The starting design was a 122-residue nanobody (VHH) modelled against a carboxypeptidase regulatory-like domain-containing protein from Rhodospirillales. Structures and binding outcomes here all came from computation, not experiment.

Target sequence: MKRFFVFALFVLMFAAHHNPVAAQITMSRPLYEPSTRFVEKDFKWSAKKGTGVISGLATLRSPGGYIQTADGEEVTLIAKNAYTDEIVSKTREDGFFDEYLNVKKNPKYDKYRITQMADKKGGFRFENLPAGKWYIVTRVIWYTRDQTSQMHVNGGLLWGEISLSDGQVRDDIKLNSIIHMTK

Starting nanobody: EVQLQASGGGLVQAGGSLRLSCAASGSTSNIIIRAWYRQSPGKERELVAKSKDGTTSYADSVKGRFTISNDAAKNTVDLQMNSLKPEDTAVYYCNAIKLLDDTESYAISLVWGQGTQVTVSS

Modelled complex:
Amino acid sequence: MKRFFVFALFVLMFAAHHNPVAAQITMSRPLYEPSTRFVEKDFKWSAKKGTGVISGLATLRSPGGYIQTADGEEVTLIAKNAYTDEIVSKTREDGFFDEYLNVKKNPKYDKYRITQMADKKGGFRFENLPAGKWYIVTRVIWYTRDQTSQMHVNGGLLWGEISLSDGQVRDDIKLNSIIHMTK
Amino acid sequence: EVQLQASGGGLVQAGGSLRLSCAASGSTSNIIIRAWYRQSPGKERELVAKSKDGTTSYADSVKGRFTISNDAAKNTVDLQMNSLKPEDTAVYYCNAIKLLDDTESYAISLVWGQGTQVTVSS
């Protein structure tokens, strides 16, 4: 759970144009339709059982030097291919880290999505992975209050590309800067 | 602290035009004003227009009618709204990102302005 009283924000939301911080949590964005065709064949390798491991930490530093973690956030692996290249690129371009980009995905996309919740230290571990190229995506979000008691949403989206060899253990993954994701 | 102020709203007849302006005040270093949103009563806030690195994009419902532009000298982001329709009636909000002090992480903070009401009568 994040360090903030999300319910307090909901209590403050009773007019269409009041507290903009509360509105950030529930914002709706235009539906984006990918132009790249979904080709299930490009994903099927990723559903096979392997012996590879992807493990690491997802964190960001906040002002004052505190470490913020992906605790309570979903960490996702998905096969890298032409379809996911477009989705990753558009999500990074949009820049809205407080919710995922509203993308109309092929219904079979979720079949190939591998997810875990990050632990309190922002740790994640995926086992039994086949060799191949993977995208990893998560976010780190925290809330602060300014001197006028206005709440702010802070953080960023964290993306990585991981090439995994057959049986390789990658336990050195560090998702810790949004610059890394904009490579 | 930084504050964004949206201005230029008002009552206008259908087919008319309005120009909204978003200005930043206070501690404006590391602020990039980038988007306009709107919220009608009973609906969620939606993106209307955004500008990133000289590239603009628009919601389908406003393409060809609305134009977002930056004035770097005045540190404002404007939304020119032409051919207004009753469906464009909403509170309009501007949005910025603030780059946080930790340069190694490049984490950002979302900054929202106070809204300005646009009402389009039939």

Numbering runs sequentially along each chain, not by an antibody scheme. The nanobody's CDR3 formed backbone hydrogen bonds with target Val153, Gly155 and Ile178, and packed against target Pro63, Phe97 and Trp142. Its framework covered target Met27, Ser28 and Phe96, while CDR2 reached the target helix at Glu93 and Asp94. Each mutant was compared with the reference, meaning the best design up to that point.

## Mutant 1

Y106I and I108V shrank two CDR3 side chains. Tyr106 had rested on target Ile178 and Ile179, and Ile108 on target Phe97. The mutant outperformed the start in silico and became the reference.

Ile106 kept its packing and added hydrogen bonds with target Ser177 and Ile178. Val108 touched both target Phe96 and Phe97. Compact, β-branched residues may suit this strand-like pairing.

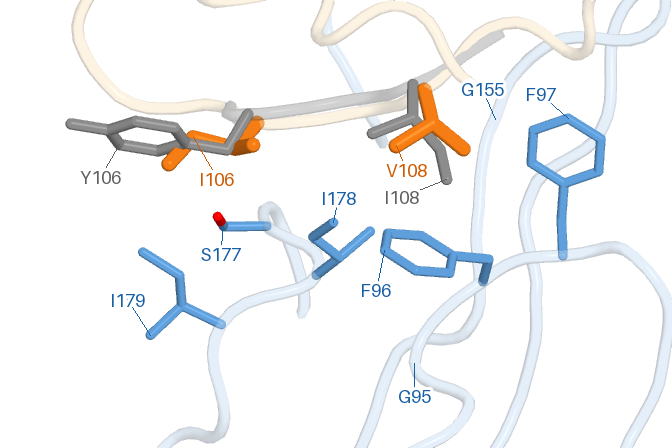
Y106I and I108V near target Phe96, Phe97, Ile178 and Ile179, with old side chains gray, new ones orange and target residues blue. The close-ups each come from a single predicted structure, whose polar contacts are dashed; the discussion ignores those that don't recur across predictions.

## Mutant 2

L100I, A107F and S109Q all fell in CDR3. On the target, Leu100 had touched Pro63, Trp142 and Asn154, Ala107 had touched Leu60, Trp142 and Gly155, and Ser109 had hydrogen-bonded to Asn154. Binding was predicted to improve, and all three were kept.

The pose shifted. Phe107 covered target Pro63, Trp142, Asn154 and Gly155, perhaps taking over from Ile100, which had no steady contact. Gln109 kept its hydrogen bond and reached target His152.

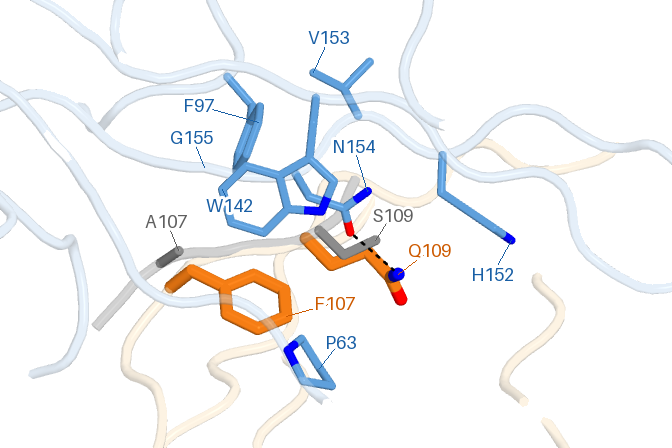
A107F and S109Q beside target Pro63, Trp142, His152 and Asn154.

## Mutant 3

I33T in CDR1, D53Y in CDR2 and D102V in CDR3 replaced residues that were off the interface, apart from Asp53 grazing target Lys183. This combination outperformed the reference in silico and replaced it.

The pose moved again, and Val102 packed on target Arg61 and Pro63. Thr33 and Tyr53 had no steady partners, so the new nonpolar contact was a plausible but unisolated cause.

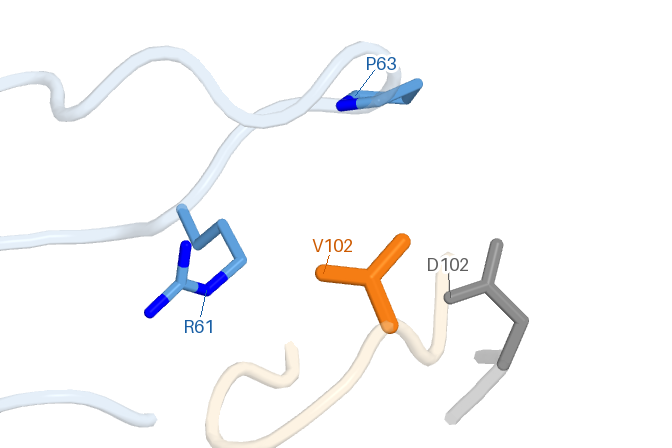
D102V with target Arg61 and Pro63.

## Mutant 4

E104D, F107L and V111L altered CDR3. Glu104 had brushed target Arg61 and Asn176, Phe107 had spanned the target patch around Pro63 and Trp142, and Val111 had touched target His152. The mutant underperformed by a wide margin in silico and was dropped.

Asp104 had no steady contact, Leu107 covered less of the patch, and Leu111 stayed on target His152. Binder Val102 and Ser105 lost their hold on target Arg61, suggesting a loosened loop tip.

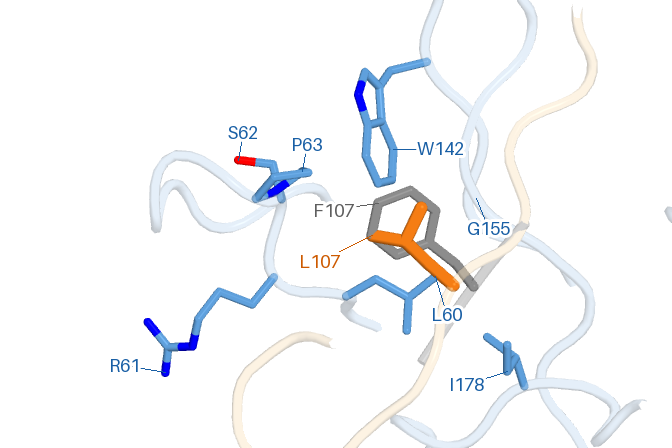
F107L among target Leu60, Pro63, Trp142 and Gly155.

## Mutant 5

V102I enlarged the residue on target Arg61 and Pro63, while F107N put an amide in place of the ring on target Trp142. The pair was predicted to impair binding severely and was discarded.

No reliable pose emerged. Burying polar asparagine against a largely nonpolar patch may have been costly, though Ile102 could have contributed.

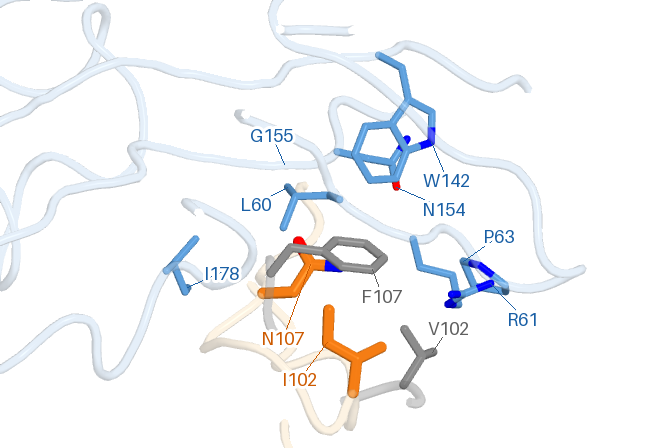
F107N and V102I overlaid on the reference pose, near target Arg61, Pro63 and Trp142.

## Mutant 6

L99R, S105E and L110V changed CDR3. Leu99 had skimmed target Ile178, Ser105 had touched target Leu60 and bonded to the Arg61 and Asn176 backbones, and Leu110 had packed on target Phe97 and Tyr100. The mutant underperformed in silico, so the reference stood.

Arg99 made little contact, and Glu105 kept only the Arg61 hydrogen bond. Val110 moved to target Phe96, and both it and Val108 lost target Phe97. Uncovering that ring was a likely cost.

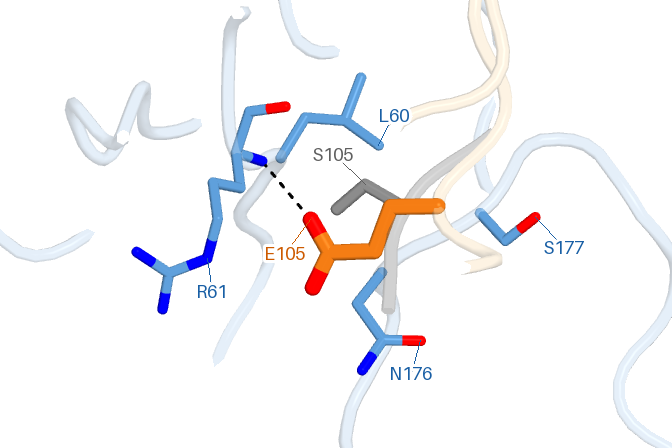
S105E beside target Leu60, Arg61 and Asn176.

## Mutant 7

F107V, Q109S and L110M replaced the CDR3 residues on target Trp142, Asn154 and Phe97, respectively. Predicted binding was essentially unchanged, and none was kept.

Val107 touched only target Trp142, but Ser109 and Met110 preserved those other contacts. Binder Ile100 reached target Pro63, possibly offsetting the missing ring.

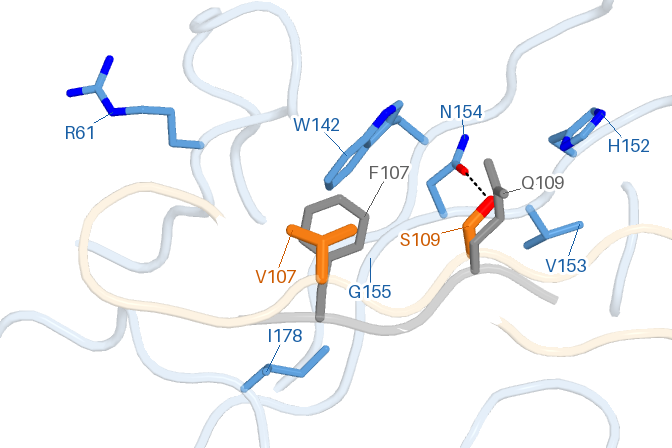
F107V and Q109S near target Trp142, His152 and Asn154.

## Mutant 8

I106V and Q109N each removed one carbon. Ile106 had paired with the backbone of target Ile178, and Gln109 had hydrogen-bonded to target Asn154. The mutant outperformed the reference in silico and took its place.

Val106 kept the pairing and packed on target Ile179. Asn109 bonded to both target His152 and Asn154, so the shorter amide may have fitted this polar strand face better.

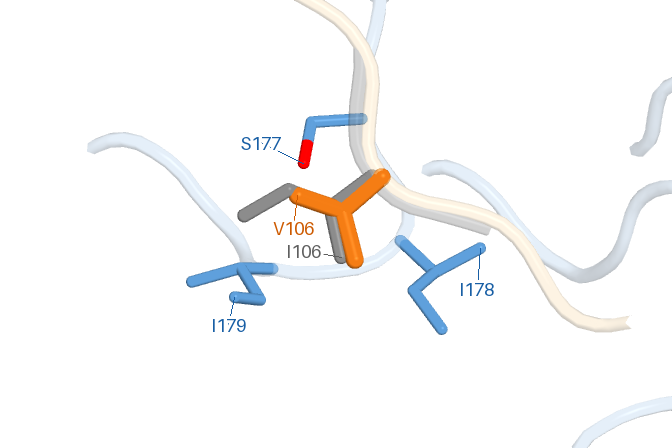
I106V alongside target Ser177, Ile178 and Ile179.

## Mutant 9

I32F enlarged the CDR1 residue on target Phe96, and E104T removed a CDR3 charge that had lightly touched target Arg61 and Asn176. The mutant matched the reference in silico and was not adopted.

Both new residues repeated the old contacts, suggesting some tolerance at these positions.

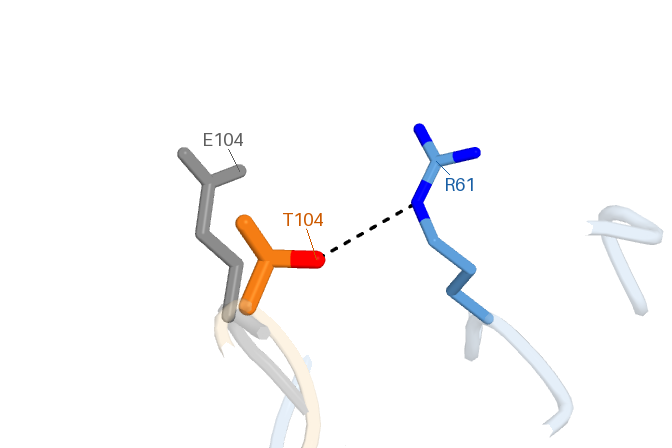
E104T near target Arg61.

## Mutant 10

F107V, V108I and N109S changed consecutive CDR3 residues, which had contacted the target's Trp142 patch, Phe96 and Phe97, and His152 and Asn154, respectively. They were predicted to impair binding and were set aside.

Ile108 left the phenylalanines for target Ile178, Ser109 bonded only to target Asn154, and Val107 covered less surface. Binder Ser105 and Val106 lost their bonds to the target backbone. Since valine at 107 had been tolerated in mutant 7, the other mutations or the combination seemed likelier causes.

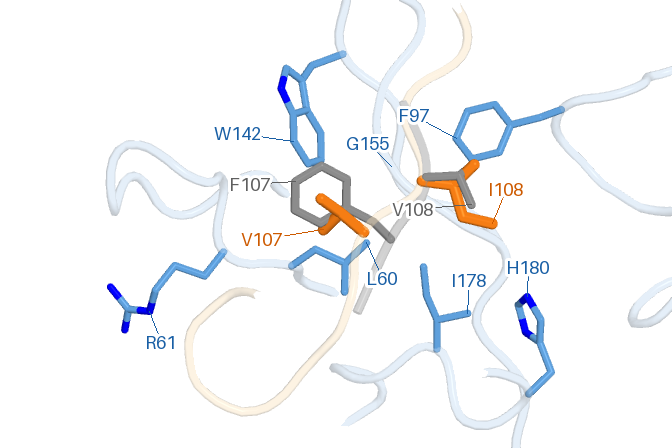
F107V and V108I near target Phe97, Trp142 and Ile178.

## Mutant 11

V102Q, S105I and F107I reworked the CDR3 tip. Val102 had packed on target Arg61, Ser105 had touched target Leu60 and bonded to the Arg61 backbone, and Phe107 had covered the target's Trp142 patch. In silico the mutant underperformed badly, leaving the reference in place.

Gln102 touched target Pro63 instead, and Ile107 reached only target Trp142. Ile105, whose side chain cannot hydrogen-bond, made only glancing contacts. Together these changes probably weakened the loop's grip.

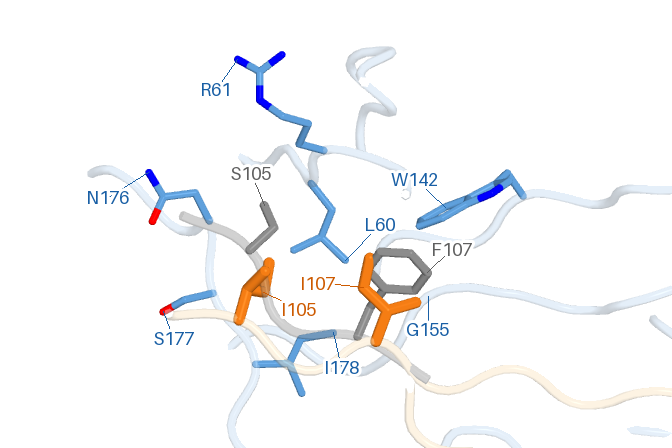
F107I and S105I near target Leu60, Arg61 and Trp142.

## Mutant 12

I97L, I100T and F107E replaced CDR3 residues that had packed on target Phe96, brushed target Pro63 and covered target Trp142, respectively. A large impairment of binding was predicted, and the mutant was dropped.

The model found no dependable pose. A carboxylate on the nonpolar patch was a plausible cause, echoing Asn107, although neither was tested alone.

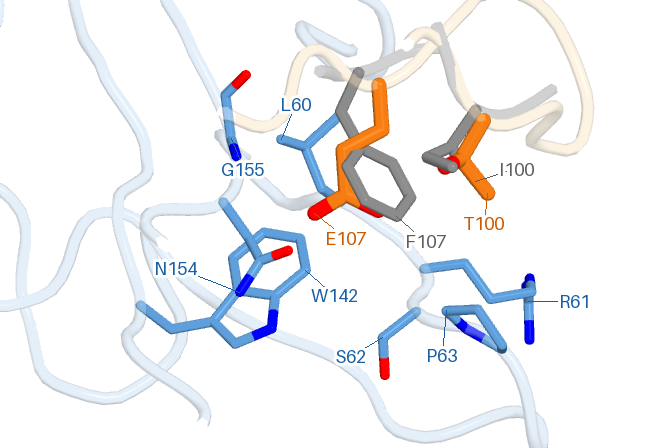
F107E and I100T superposed on the reference pose, near target Leu60, Pro63 and Trp142.

## Mutant 13

T103K, S105N and N109Y came together in CDR3. Thr103 had grazed target Arg61, Ser105 had bonded to its backbone, and Asn109 had bonded to target His152 and Asn154. The mutant underperformed heavily in silico and was not kept.

With no trustworthy pose, contacts could not explain the result. Tyrosine may have been too bulky at 109, or lysine unfavorable beside target Arg61.

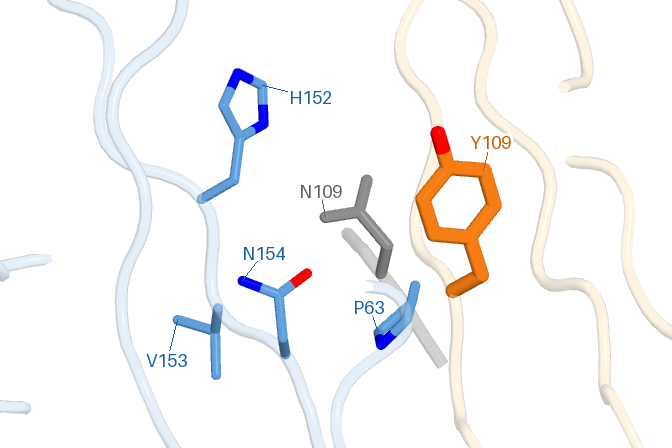
N109Y beside target His152, Val153 and Asn154.

## Mutant 14

K52Y in CDR2 accompanied S105Q and F107V in CDR3. Lys52 had bonded to the backbone of target Glu93 and touched target Phe96. Ser105 had contacted target Leu60 and Arg61, and Phe107 the target's Trp142 patch. The set was predicted to improve binding and became the reference.

Tyr52 kept the Glu93 bond and packed on target His180 and Lys183, while binder Ile32 and Tyr53 also engaged His180. Gln105 preserved the Arg61 backbone bond, and Val107 touched only target Trp142. The new contacts at the target's C-terminal end probably outweighed the smaller footprint at 107.

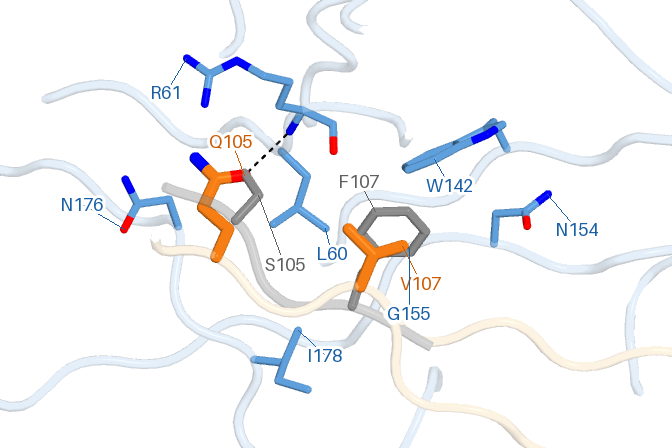
F107V and S105Q near target Leu60, Arg61 and Trp142.

## Mutant 15

Y52R, Q105S and V106F replaced the binder residues on target Glu93, His180 and Lys183, on Leu60 and Arg61, and on Ile178, respectively. The mutant underperformed in silico, and the reference was retained.

Arg52 packed on target Phe96, and binder Ile32 and Tyr53 lost target His180. Ser105 shifted to target Ser177 and Ile178, while Phe106 hardly made contact. Losing the His180 cluster probably contributed.

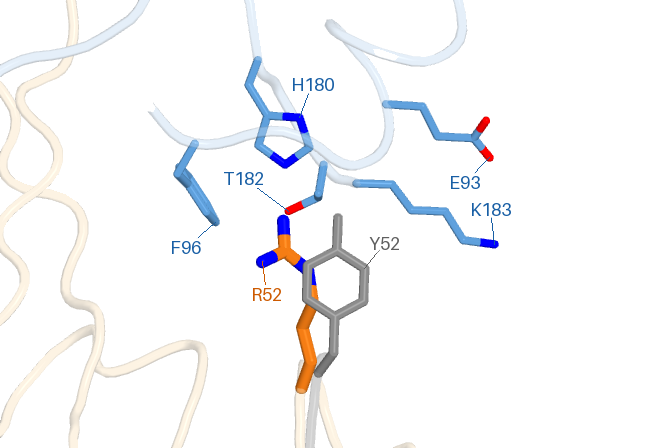
Y52R among target Glu93, Phe96, His180 and Lys183.

## What the target wants

Mutant 14 was the best design overall, combining the mutations retained from mutants 1, 2, 3 and 8 with its own. It far outperformed the start in silico, with a confidently predicted interface.

Final nanobody: EVQLQASGGGLVQAGGSLRLSCAASGSTSNIITRAWYRQSPGKERELVAKSYYGTTSYADSVKGRFTISNDAAKNTVDLQMNSLKPEDTAVYYCNAIKLIDVTEQVVVNLVWGQGTQVTVSS

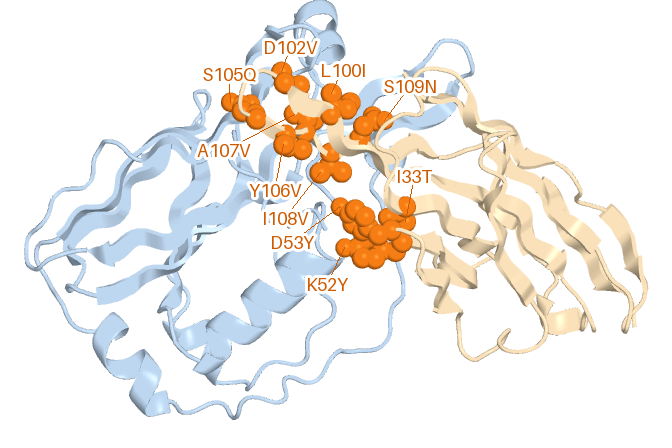
The final complex, with the target pale blue, the binder pale orange and side chains that differ from the start as orange spheres.

The predictions favored a CDR3 that paired with the target backbone, through binder positions 108 and 110 at target Gly155 and Val153, continuing with framework Trp112 at target Met151. Nonpolar Val108 and Leu110 covered the target's Phe96 and Phe97, and a short amide at 109 bonded to target His152 and Asn154.

At the loop tip, they favored valine at 102 on target Arg61 and Pro63, serine or glutamine at 105 bonding to the Arg61 backbone, and a compact branched residue at 106. Position 107 accepted phenylalanine or valine against target Trp142, but nonpolar character alone was not enough, since the leucine and isoleucine mutants fared poorly. In CDR2, tyrosines at 52 and 53 suited target His180 and Lys183.

The predictions disfavored combinations with polar or charged residues at 107, aromatic bulk at 106 or 109, or lost contact with target Phe97 or His180. Every mutant carried several mutations, so these single-position preferences remained inferences.